A nanobody against a Gimesia nucleotide modification associated domain

The starting design is a 115-residue nanobody set against the helices and one loop of a nucleotide modification associated domain-containing protein from Gimesia sp. All structures and binding effects here are model predictions, and experiments might show otherwise.

Target sequence: MAKNGEIVKIIESGYPVMMERFSDITKEQYDLFCRKQYDYGCGNITLGGDLDNDEDRMFALTALVIRMNDKVNRLKNIIVKHRGENAVEDETYMDAFKDLSVYGVIAQLVAEKVWGK

Starting nanobody: QVQLQESGGGLVQAGGSLRLSCAVSGIINSPESMYWYRQAPGKQRELVAIIASDNIKFYADSAKGRFTISRDNTKNTVYLQMDNLKPEDTAVYYCNAERELRFYWGQGTQVTVSS

Computed backbone of the complex, before any changes:
């Protein structure tokens, strides 16, 4: 069985363009999160609750699921509705993908009780 | 840009009812999730209710059984029906929307519940 470092090298060598872009996307995701955290702080995620409390944390996670579902519904409208000759701007659906990925990370931070710490 | 305008607040006696409205304009894709928050003096803003894009509804414990969130997509308006009001419901009520990790707030509407 290949060690983790060997697997990473195999994949990077086999897909150099994809893996370079993957790395850049993760950096951009981190930068997007930092900029939004600077602008909005923690309160829109905590919803006035204490995330060390199990009930408040589950409520915050529920709200995150709702927000992520909105992004999925938006993607369905953009991609499915505008498929064909009248193409939607790629930046429009890309923004929804970016938001969804960042919300996925936020959900993990909330679930692990490290949001705002 | 998304613009939110709350209305329907006022002074009401304990046990009474109010219906708040949130008119939504600008770049709006209906259906989207909409939120009601409130902020009492000296307290943090807290969530009251959510209406999801598929019309599933969620309520904070303080609102369950007394408040009902709803919306009319033909008017781009979200409502909060508040029944059996208590003095502790006194607050400025805000509607809120999130889009592209941006959070949009209205100016708020004052609800005052006297004993």
């Amino acid at each position: 069985m290949a060690k983790n470092g060997e697997i990473v090298k195999i994949i990077e060598s086999g897909y150099p363009v994809m893996m370079e872009r993957f790395s850049d996307i993760t950096k951009e995701q981190y930068d997007l999160f930092c900029r939004k955290q600077y602008d909005y702080g923690c309160g829109n995620i905590t919803l006035g609750g204490d995330l060390d409390n199990d009930e408040d944390r589950m409520f915050a996670l529920t709200a995150l699921v709702i927000r992520m579902n909105d992004k999925v519904n938006r993607l369905k409208n953009i991609i499915v509705k505008h498929r064909g000759e009248n193409a939607v701007e790629d930046e429009t659906y890309m923004d929804a993908f970016k938001d969804l990925s960042v919300y996925g990370v936020i959900a993990q931070l909330v679930a692990e009780k490290v949001w705002g710490k | 840009q998304v613009q939110l305008q709350e209305s329907g607040g006022g002074l009401v006696q304990a046990g009474g009812s109010l219906r708040l409205s949130c008119a939504v304009s600008g770049i709006i894709n209906s259906p989207e999730s909409m939120y009601w928050y409130r902020q009492a003096p000296g307290k943090q803003r807290e969530l009251v209710a959510i209406i999801a894009s598929d019309n599933i509804k969620f309520y904070a414990d303080s609102a369950k059984g007394r408040f009902t969130i709803s919306r009319d997509n033909t008017k781009n308006t979200v409502y909060l029906q508040m029944d059996n009001l208590k003095p502790e419901d006194t607050a400025v009520y805000y509607c809120n929307a999130e889009r592209e990790l941006r959070f949009y707030w209205g100016q708020g509407t004052q609800v005052t519940v006297s004993s």

Numbering runs sequentially along each chain and follows no antibody scheme. The binder's CDR1 and CDR2 lie along the target helix bearing Ala63, Ile66, Arg67 and Asp70. Its CDR3 reaches the target's Lys36, Tyr40 and Tyr103, while its framework meets the target loop around Leu47. Each variant makes changes to the baseline, the best binder so far.

Problem: Can Y35F, R99K and F103D be regarded as beneficial for engaging the target?

Solution: Yes, the predicted benefit is large, and this variant becomes the baseline. In CDR3, Phe103 rested against the target's Tyr40, Asn44 and Arg67. Asp103 instead forms a salt bridge with that arginine and hydrogen bonds to the target loop at Asn44, Ile45 and Thr46. The binder's framework also gains hydrogen bonds to this loop. In CDR1, Phe35 trades a hydrogen bond to the target's Arg67 for packing, while Lys99 in CDR3 no longer sits close to the target's like-charged Arg74. The aspartate's network is a plausible cause, though the three changes share the credit.

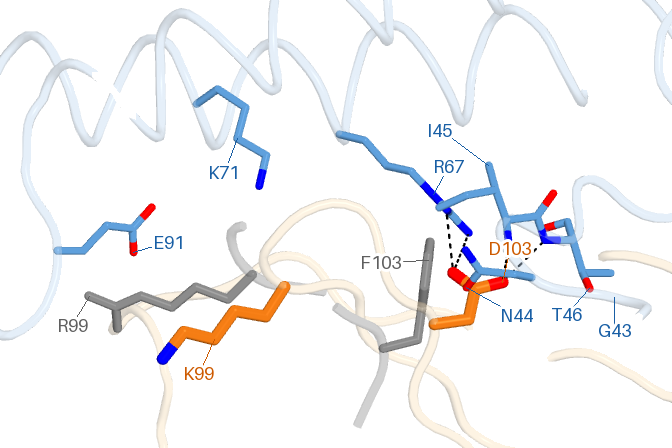
F103D and R99K near the target's Asn44, Ile45, Thr46 and Arg67, with old side chains gray, new ones orange and target residues blue. Here and below, any dashes link polar atoms that lie close in one sampled model; the text counts only contacts that most of the models share.

Problem: Up, down or flat: how does the variant with K57G, F58Y and E100H affect binding?

Solution: Up, in the prediction, and all three changes carry forward. In CDR3, Glu100 sat near the target's Asp95, acid beside acid. His100 packs against that aspartate, hydrogen bonds to the target's Asp99 and keeps the backbone bond to its Lys36, so relief of repulsion may explain the gain. In CDR2, position 57 has no lasting contact before or after, and Tyr58 keeps the target's Ile66 but leaves its Thr62.

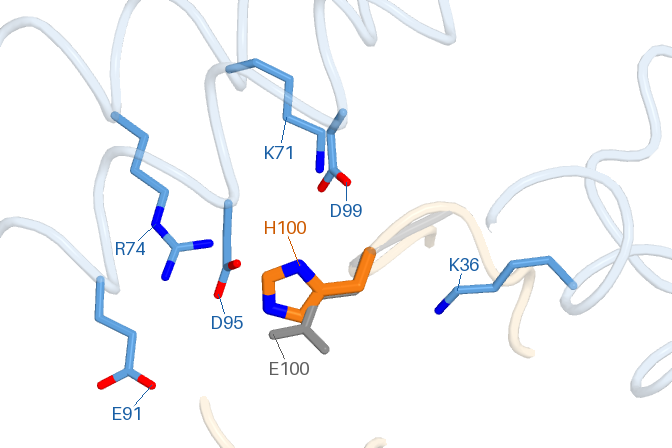
E100H beside the target's Lys36, Asp95 and Asp99.

Problem: Would I50Y, E98F and R102Y disrupt binding?

Solution: Yes, predicted binding is severely disrupted, and the baseline stays. The variant has no reliable placement on the target, so only the old contacts offer clues. Ile50 in CDR2 fitted against the target's Phe59, Ala63 and Ile66, where tyrosine may be too bulky. In CDR3, Glu98 made a salt bridge to the target's Lys71 and a hydrogen bond to its Tyr103, neither possible for a phenylalanine side chain. Arg102 lay against the target's Tyr40.

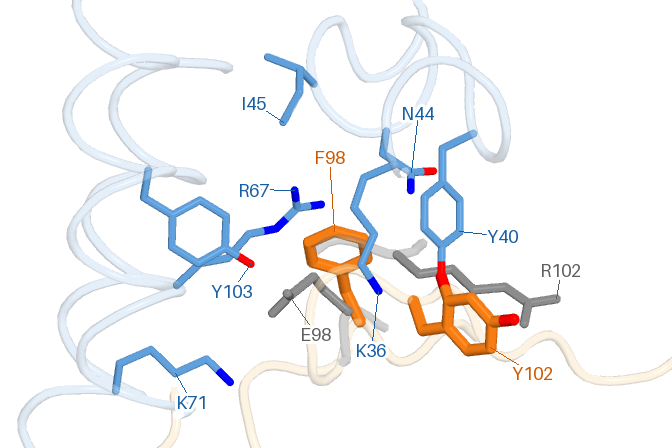
E98F and R102Y with the target's Tyr40, Lys71 and Tyr103.

Problem: Any binding penalty from S33G, I50V and R102K?

Solution: Yes, a predicted penalty, so none is kept. Gly33 in CDR1 retains the backbone hydrogen bond to the target's Asp70 but loses the one from serine's hydroxyl. The shorter Val50 no longer reaches the target's Ala63, while Lys102 meets its Tyr40 as arginine did. The two trimmed side chains seem the likelier cost.

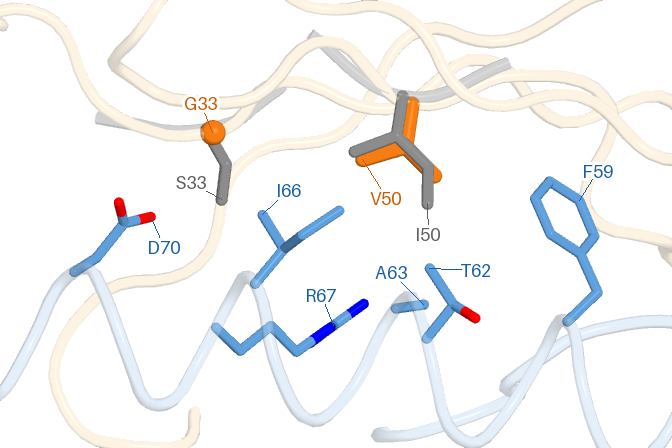
I50V and S33G facing the target's Phe59, Ala63, Ile66 and Asp70.

Problem: Are F35W, Y58R and Y59F beneficial?

Solution: No, they are predicted to be highly detrimental and are dropped. Trp35 still touches the target's Ala63 and Arg67, Arg58 still meets its Ile66, and binder position 59 remains peripheral. Yet the nanobody shifts, and its framework Tyr37 and Arg45 lose their hydrogen bonds to the target's Thr46 and Gly49. The larger ring at 35 may push it out of place.

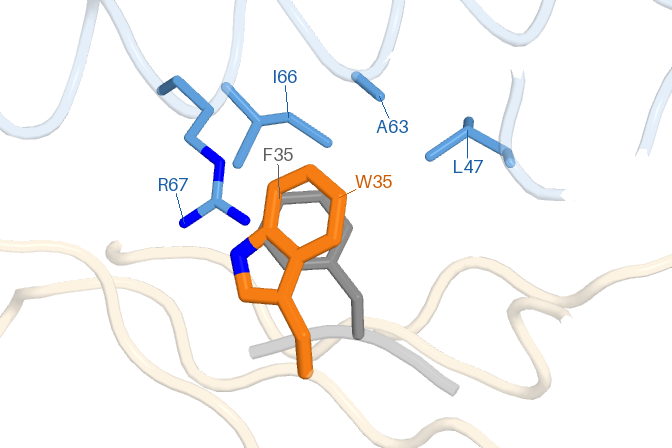
F35W next to the target's Ala63, Ile66 and Arg67.

Problem: Do S53A, L101M and R102H send binding up, down or leave it flat?

Solution: Flat, as modelled, and the baseline stands. Ala53 in CDR2 gives up a hydrogen bond to the target's Asn73, and His102 loses touch with its Tyr40. In CDR3, Met101 keeps leucine's packing on the target's Asp99, Val102 and Tyr103, exchanging Lys36 for Ile45 and losing a backbone bond to Asn44. The lost contacts appear dispensable, or are offset.

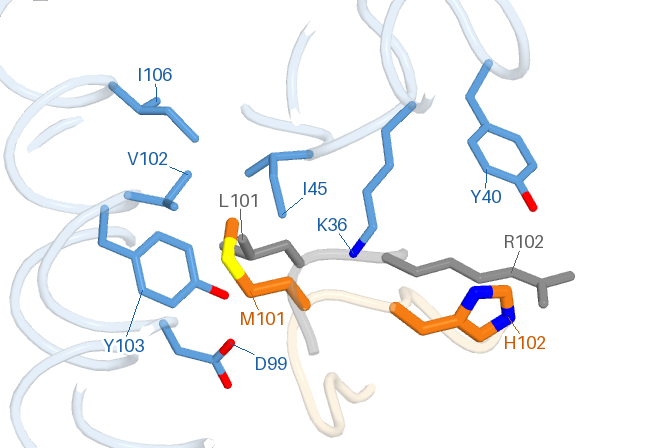
L101M and R102H among the target's Tyr40, Ile45, Val102 and Tyr103.

Problem: Would P31E and F35Y disrupt binding?

Solution: No, they enhance predicted binding and form the new baseline. Neither proline nor glutamate at CDR1 position 31 holds a contact. The restored Tyr35 packs on the target's Ala63 but, unlike phenylalanine, not its Arg67, and the binder's Tyr58 now reaches the target's Thr62. These small differences do not clearly explain the gain.

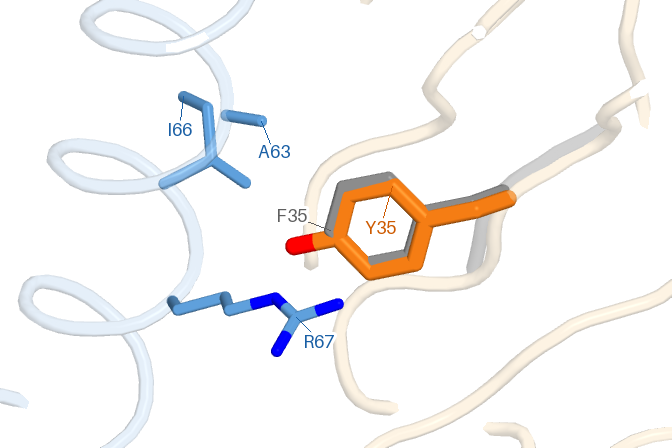
F35Y beside the target's Ala63, Ile66 and Arg67.

Problem: Is there a penalty for Y59K and L101M?

Solution: Yes, a penalty is predicted, and both are discarded. Position 59 in CDR2 only grazes the target's Phe59 either way. Met101 loses leucine's contacts with the target's Leu32, Lys36 and Asn44, and the binder's Asp103 loses two hydrogen bonds to the target loop. CDR3 may be loosened, but methionine was tolerated in an earlier combination, so it cannot be blamed alone.

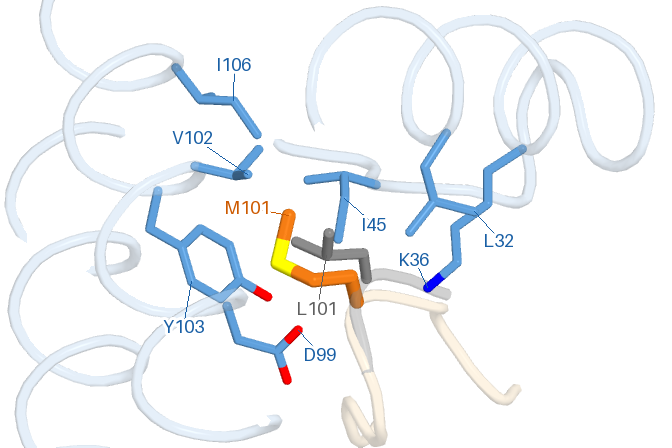
L101M among the target's Leu32, Lys36, Val102 and Tyr103.

Problem: Can Y35G, Y58M and R102S be considered beneficial?

Solution: No, the computed detriment is large, and the baseline holds. Met58 spreads further over the target helix than tyrosine did, and Ser102 adds hydrogen bonds to the target's Lys36 and Tyr40. But Gly35 abandons the target's Ala63, the nanobody moves, and its Tyr37 loses the bond to the target's Thr46. The new contacts apparently cannot make up for the missing ring and altered seating.

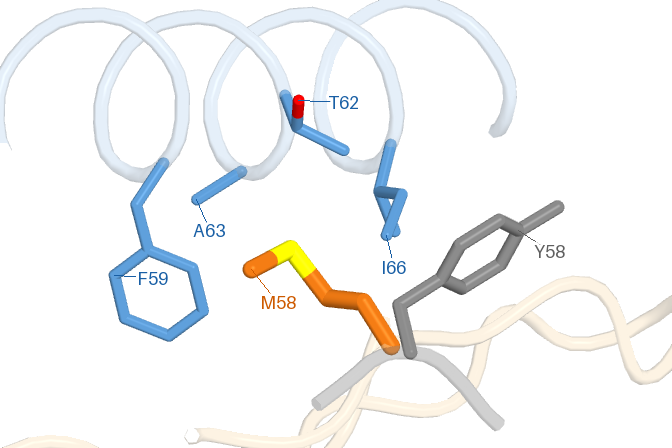
Y58M over the target's Phe59, Thr62, Ala63 and Ile66.

Problem: Up, down or flat for Y35R with D103N?

Solution: Far down, by prediction, and neither is retained. Arg35 leaves the target's Ala63 and puts a positive charge beside its Arg67. Asn103, similar to aspartate in shape but neutral, loses the salt bridge to that arginine and the hydrogen bonds to the target loop. Both changes plausibly spoil the charge match at the same spot.

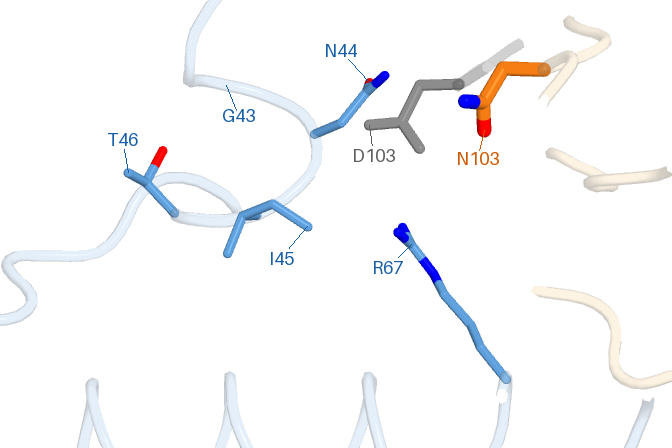
D103N near the target's Asn44, Ile45, Thr46 and Arg67.

Problem: Would S33H, I50D and D103W disrupt binding?

Solution: Yes, the modelled disruption is severe, and the variant is set aside. His33 still hydrogen bonds to the target's Asp70, though serine's backbone bond is gone. Asp50 replaces hydrophobic packing with a negative charge near that same acid. Trp103 packs on the target's Asn44, Ile45 and Arg67 and bonds to its Tyr103, but forfeits aspartate's polar network. The nanobody shifts, perhaps because two anchors are lost at once.

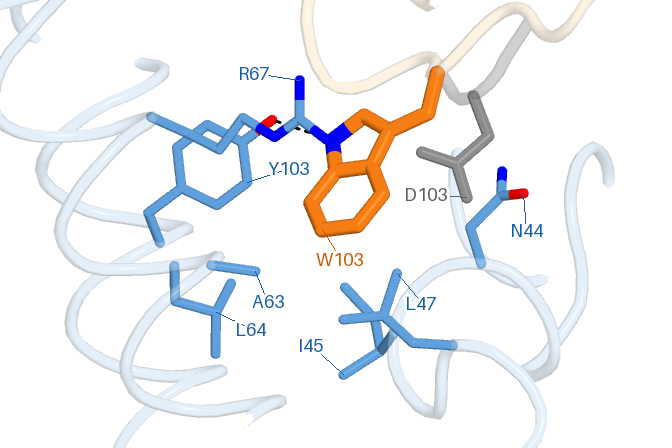
D103W with the target's Asn44, Ile45, Arg67 and Tyr103.

Problem: Any penalty from Y58D and R102K?

Solution: Yes, a heavy predicted penalty, leaving the baseline in place. No trustworthy arrangement of the complex emerges. Tyr58 covered the target's Thr62 and Ile66, a largely nonpolar surface ill suited to a short, charged aspartate. Lys102 preserved the contact with the target's Tyr40 in an earlier variant, which makes Y58D the stronger suspect.

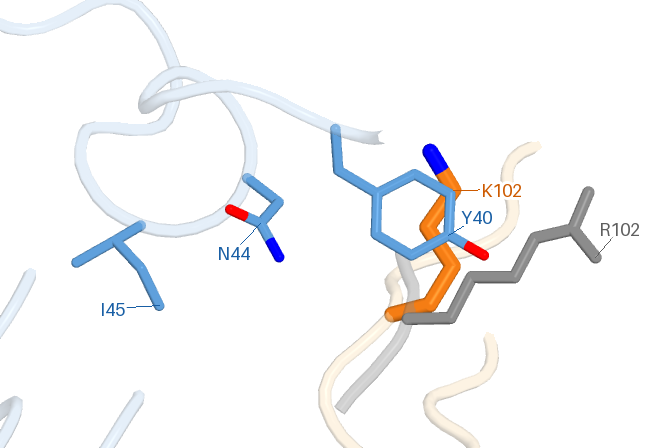
R102K near the target's Tyr40, Asn44 and Ile45.

Problem: Are Y35I, Y58F and R102Y beneficial for engagement?

Solution: No, they are predicted to be detrimental and are not kept. Phe58 matches tyrosine's packing, and Tyr102 adds contact with the target's Lys36 and a hydrogen bond to its Asp39. However, Ile35 only brushes the target's Ala63, and the binder's Leu101 and Asp103 lose backbone bonds to the target's Asn44. Those losses may outweigh the additions.

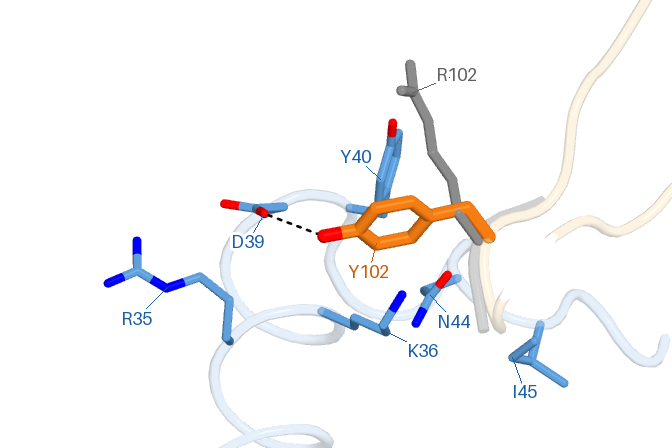
R102Y beside the target's Lys36, Asp39 and Tyr40.

Problem: Is binding up, down or flat with I50M, L101F and R102K?

Solution: Sharply down in the prediction, so the baseline remains. Met50 loses the target's Thr62, Phe101 loses its Leu32 and the bond to Asn44, and Lys102 stays on its Tyr40. The binder's Tyr35 and Tyr37 also part from the target's Ala63 and Thr46. These sites may need a particular shape as well as hydrophobicity.

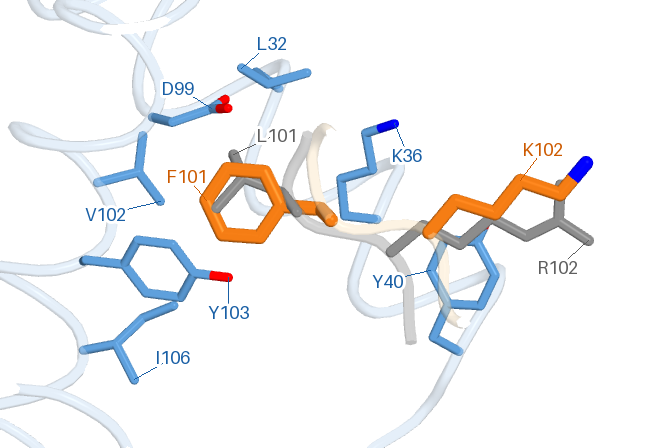
L101F and R102K among the target's Leu32, Lys36, Tyr40 and Tyr103.

Problem: Would Y58T and R102Y disrupt binding?

Solution: Yes, binding is expected to suffer, and both are dropped. Thr58 touches the target's Phe59 in place of Thr62 and Ile66, while Tyr102 keeps the contact with its Tyr40. The binder's Tyr35 and Tyr37 again lose their baseline partners. Removing the ring at 58 may let the nanobody settle less well.

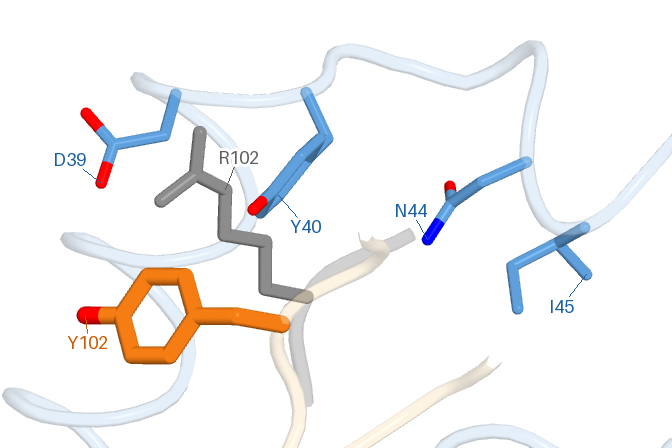
R102Y near the target's Asp39, Tyr40 and Asn44.

Problem: Any penalty from E32N and S53T?

Solution: None is predicted, and no bonus either, so the baseline is unchanged. In CDR1, Asn32 gives up glutamate's salt bridge to the target's Arg74 but also removes a negative charge beside its Asp70, effects that may cancel. Thr53 keeps serine's hydrogen bond to the target's Asn73.

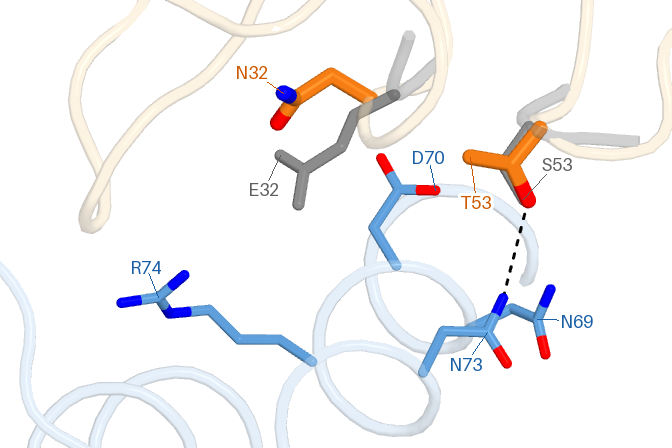
S53T and E32N facing the target's Asp70, Asn73 and Arg74.

The best design overall is the baseline reached with P31E and F35Y. It differs from the start by P31E, K57G, F58Y, R99K, E100H and F103D, with position 35 back at tyrosine. Its predicted binding is far better than the start's, and its interface is modelled with confidence.

Final nanobody: QVQLQESGGGLVQAGGSLRLSCAVSGIINSEESMYWYRQAPGKQRELVAIIASDNIGYYADSAKGRFTISRDNTKNTVYLQMDNLKPEDTAVYYCNAEKHLRDYWGQGTQVTVSS

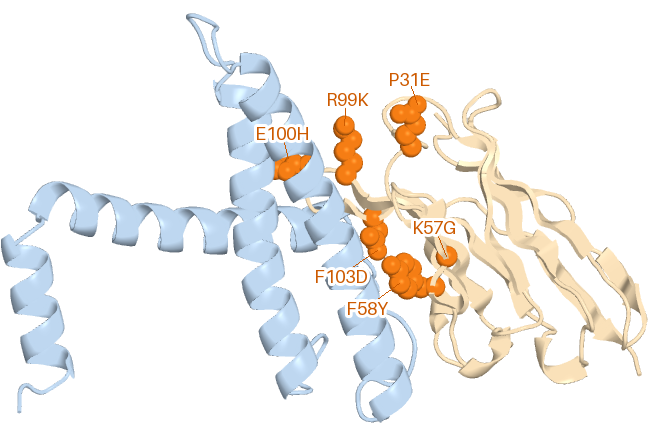
The whole final complex, with the target pale blue, the binder pale orange and side chains that differ from the start as orange spheres.

Every variant combines changes, so what this target wants at any one position is an inference. In the binder's CDR3, the predictions favor Asp103 to pair with the target's Arg67 and grip its Asn44 to Thr46 loop, and Glu98 to pair with its Lys71. They also favor histidine over an acid at 100, beside the target's Asp95 and Asp99, and leucine at 101, against its Val102 and Tyr103.

Along the target helix from Phe59 to Asp70, they favor a binder with isoleucine at 50, a single aromatic ring at 35 and at 58, and serine at 33, with framework Tyr37 and Arg45 bonded to the neighboring target loop. Binder positions 32 and 53 look more forgiving, and extra contacts at 102 bring no evident reward. The predictions argue against a positive charge beside the target's Arg67, an acid at binder position 50 or 58, loss of the charge at 103, and much larger or smaller side chains at 35 and 50.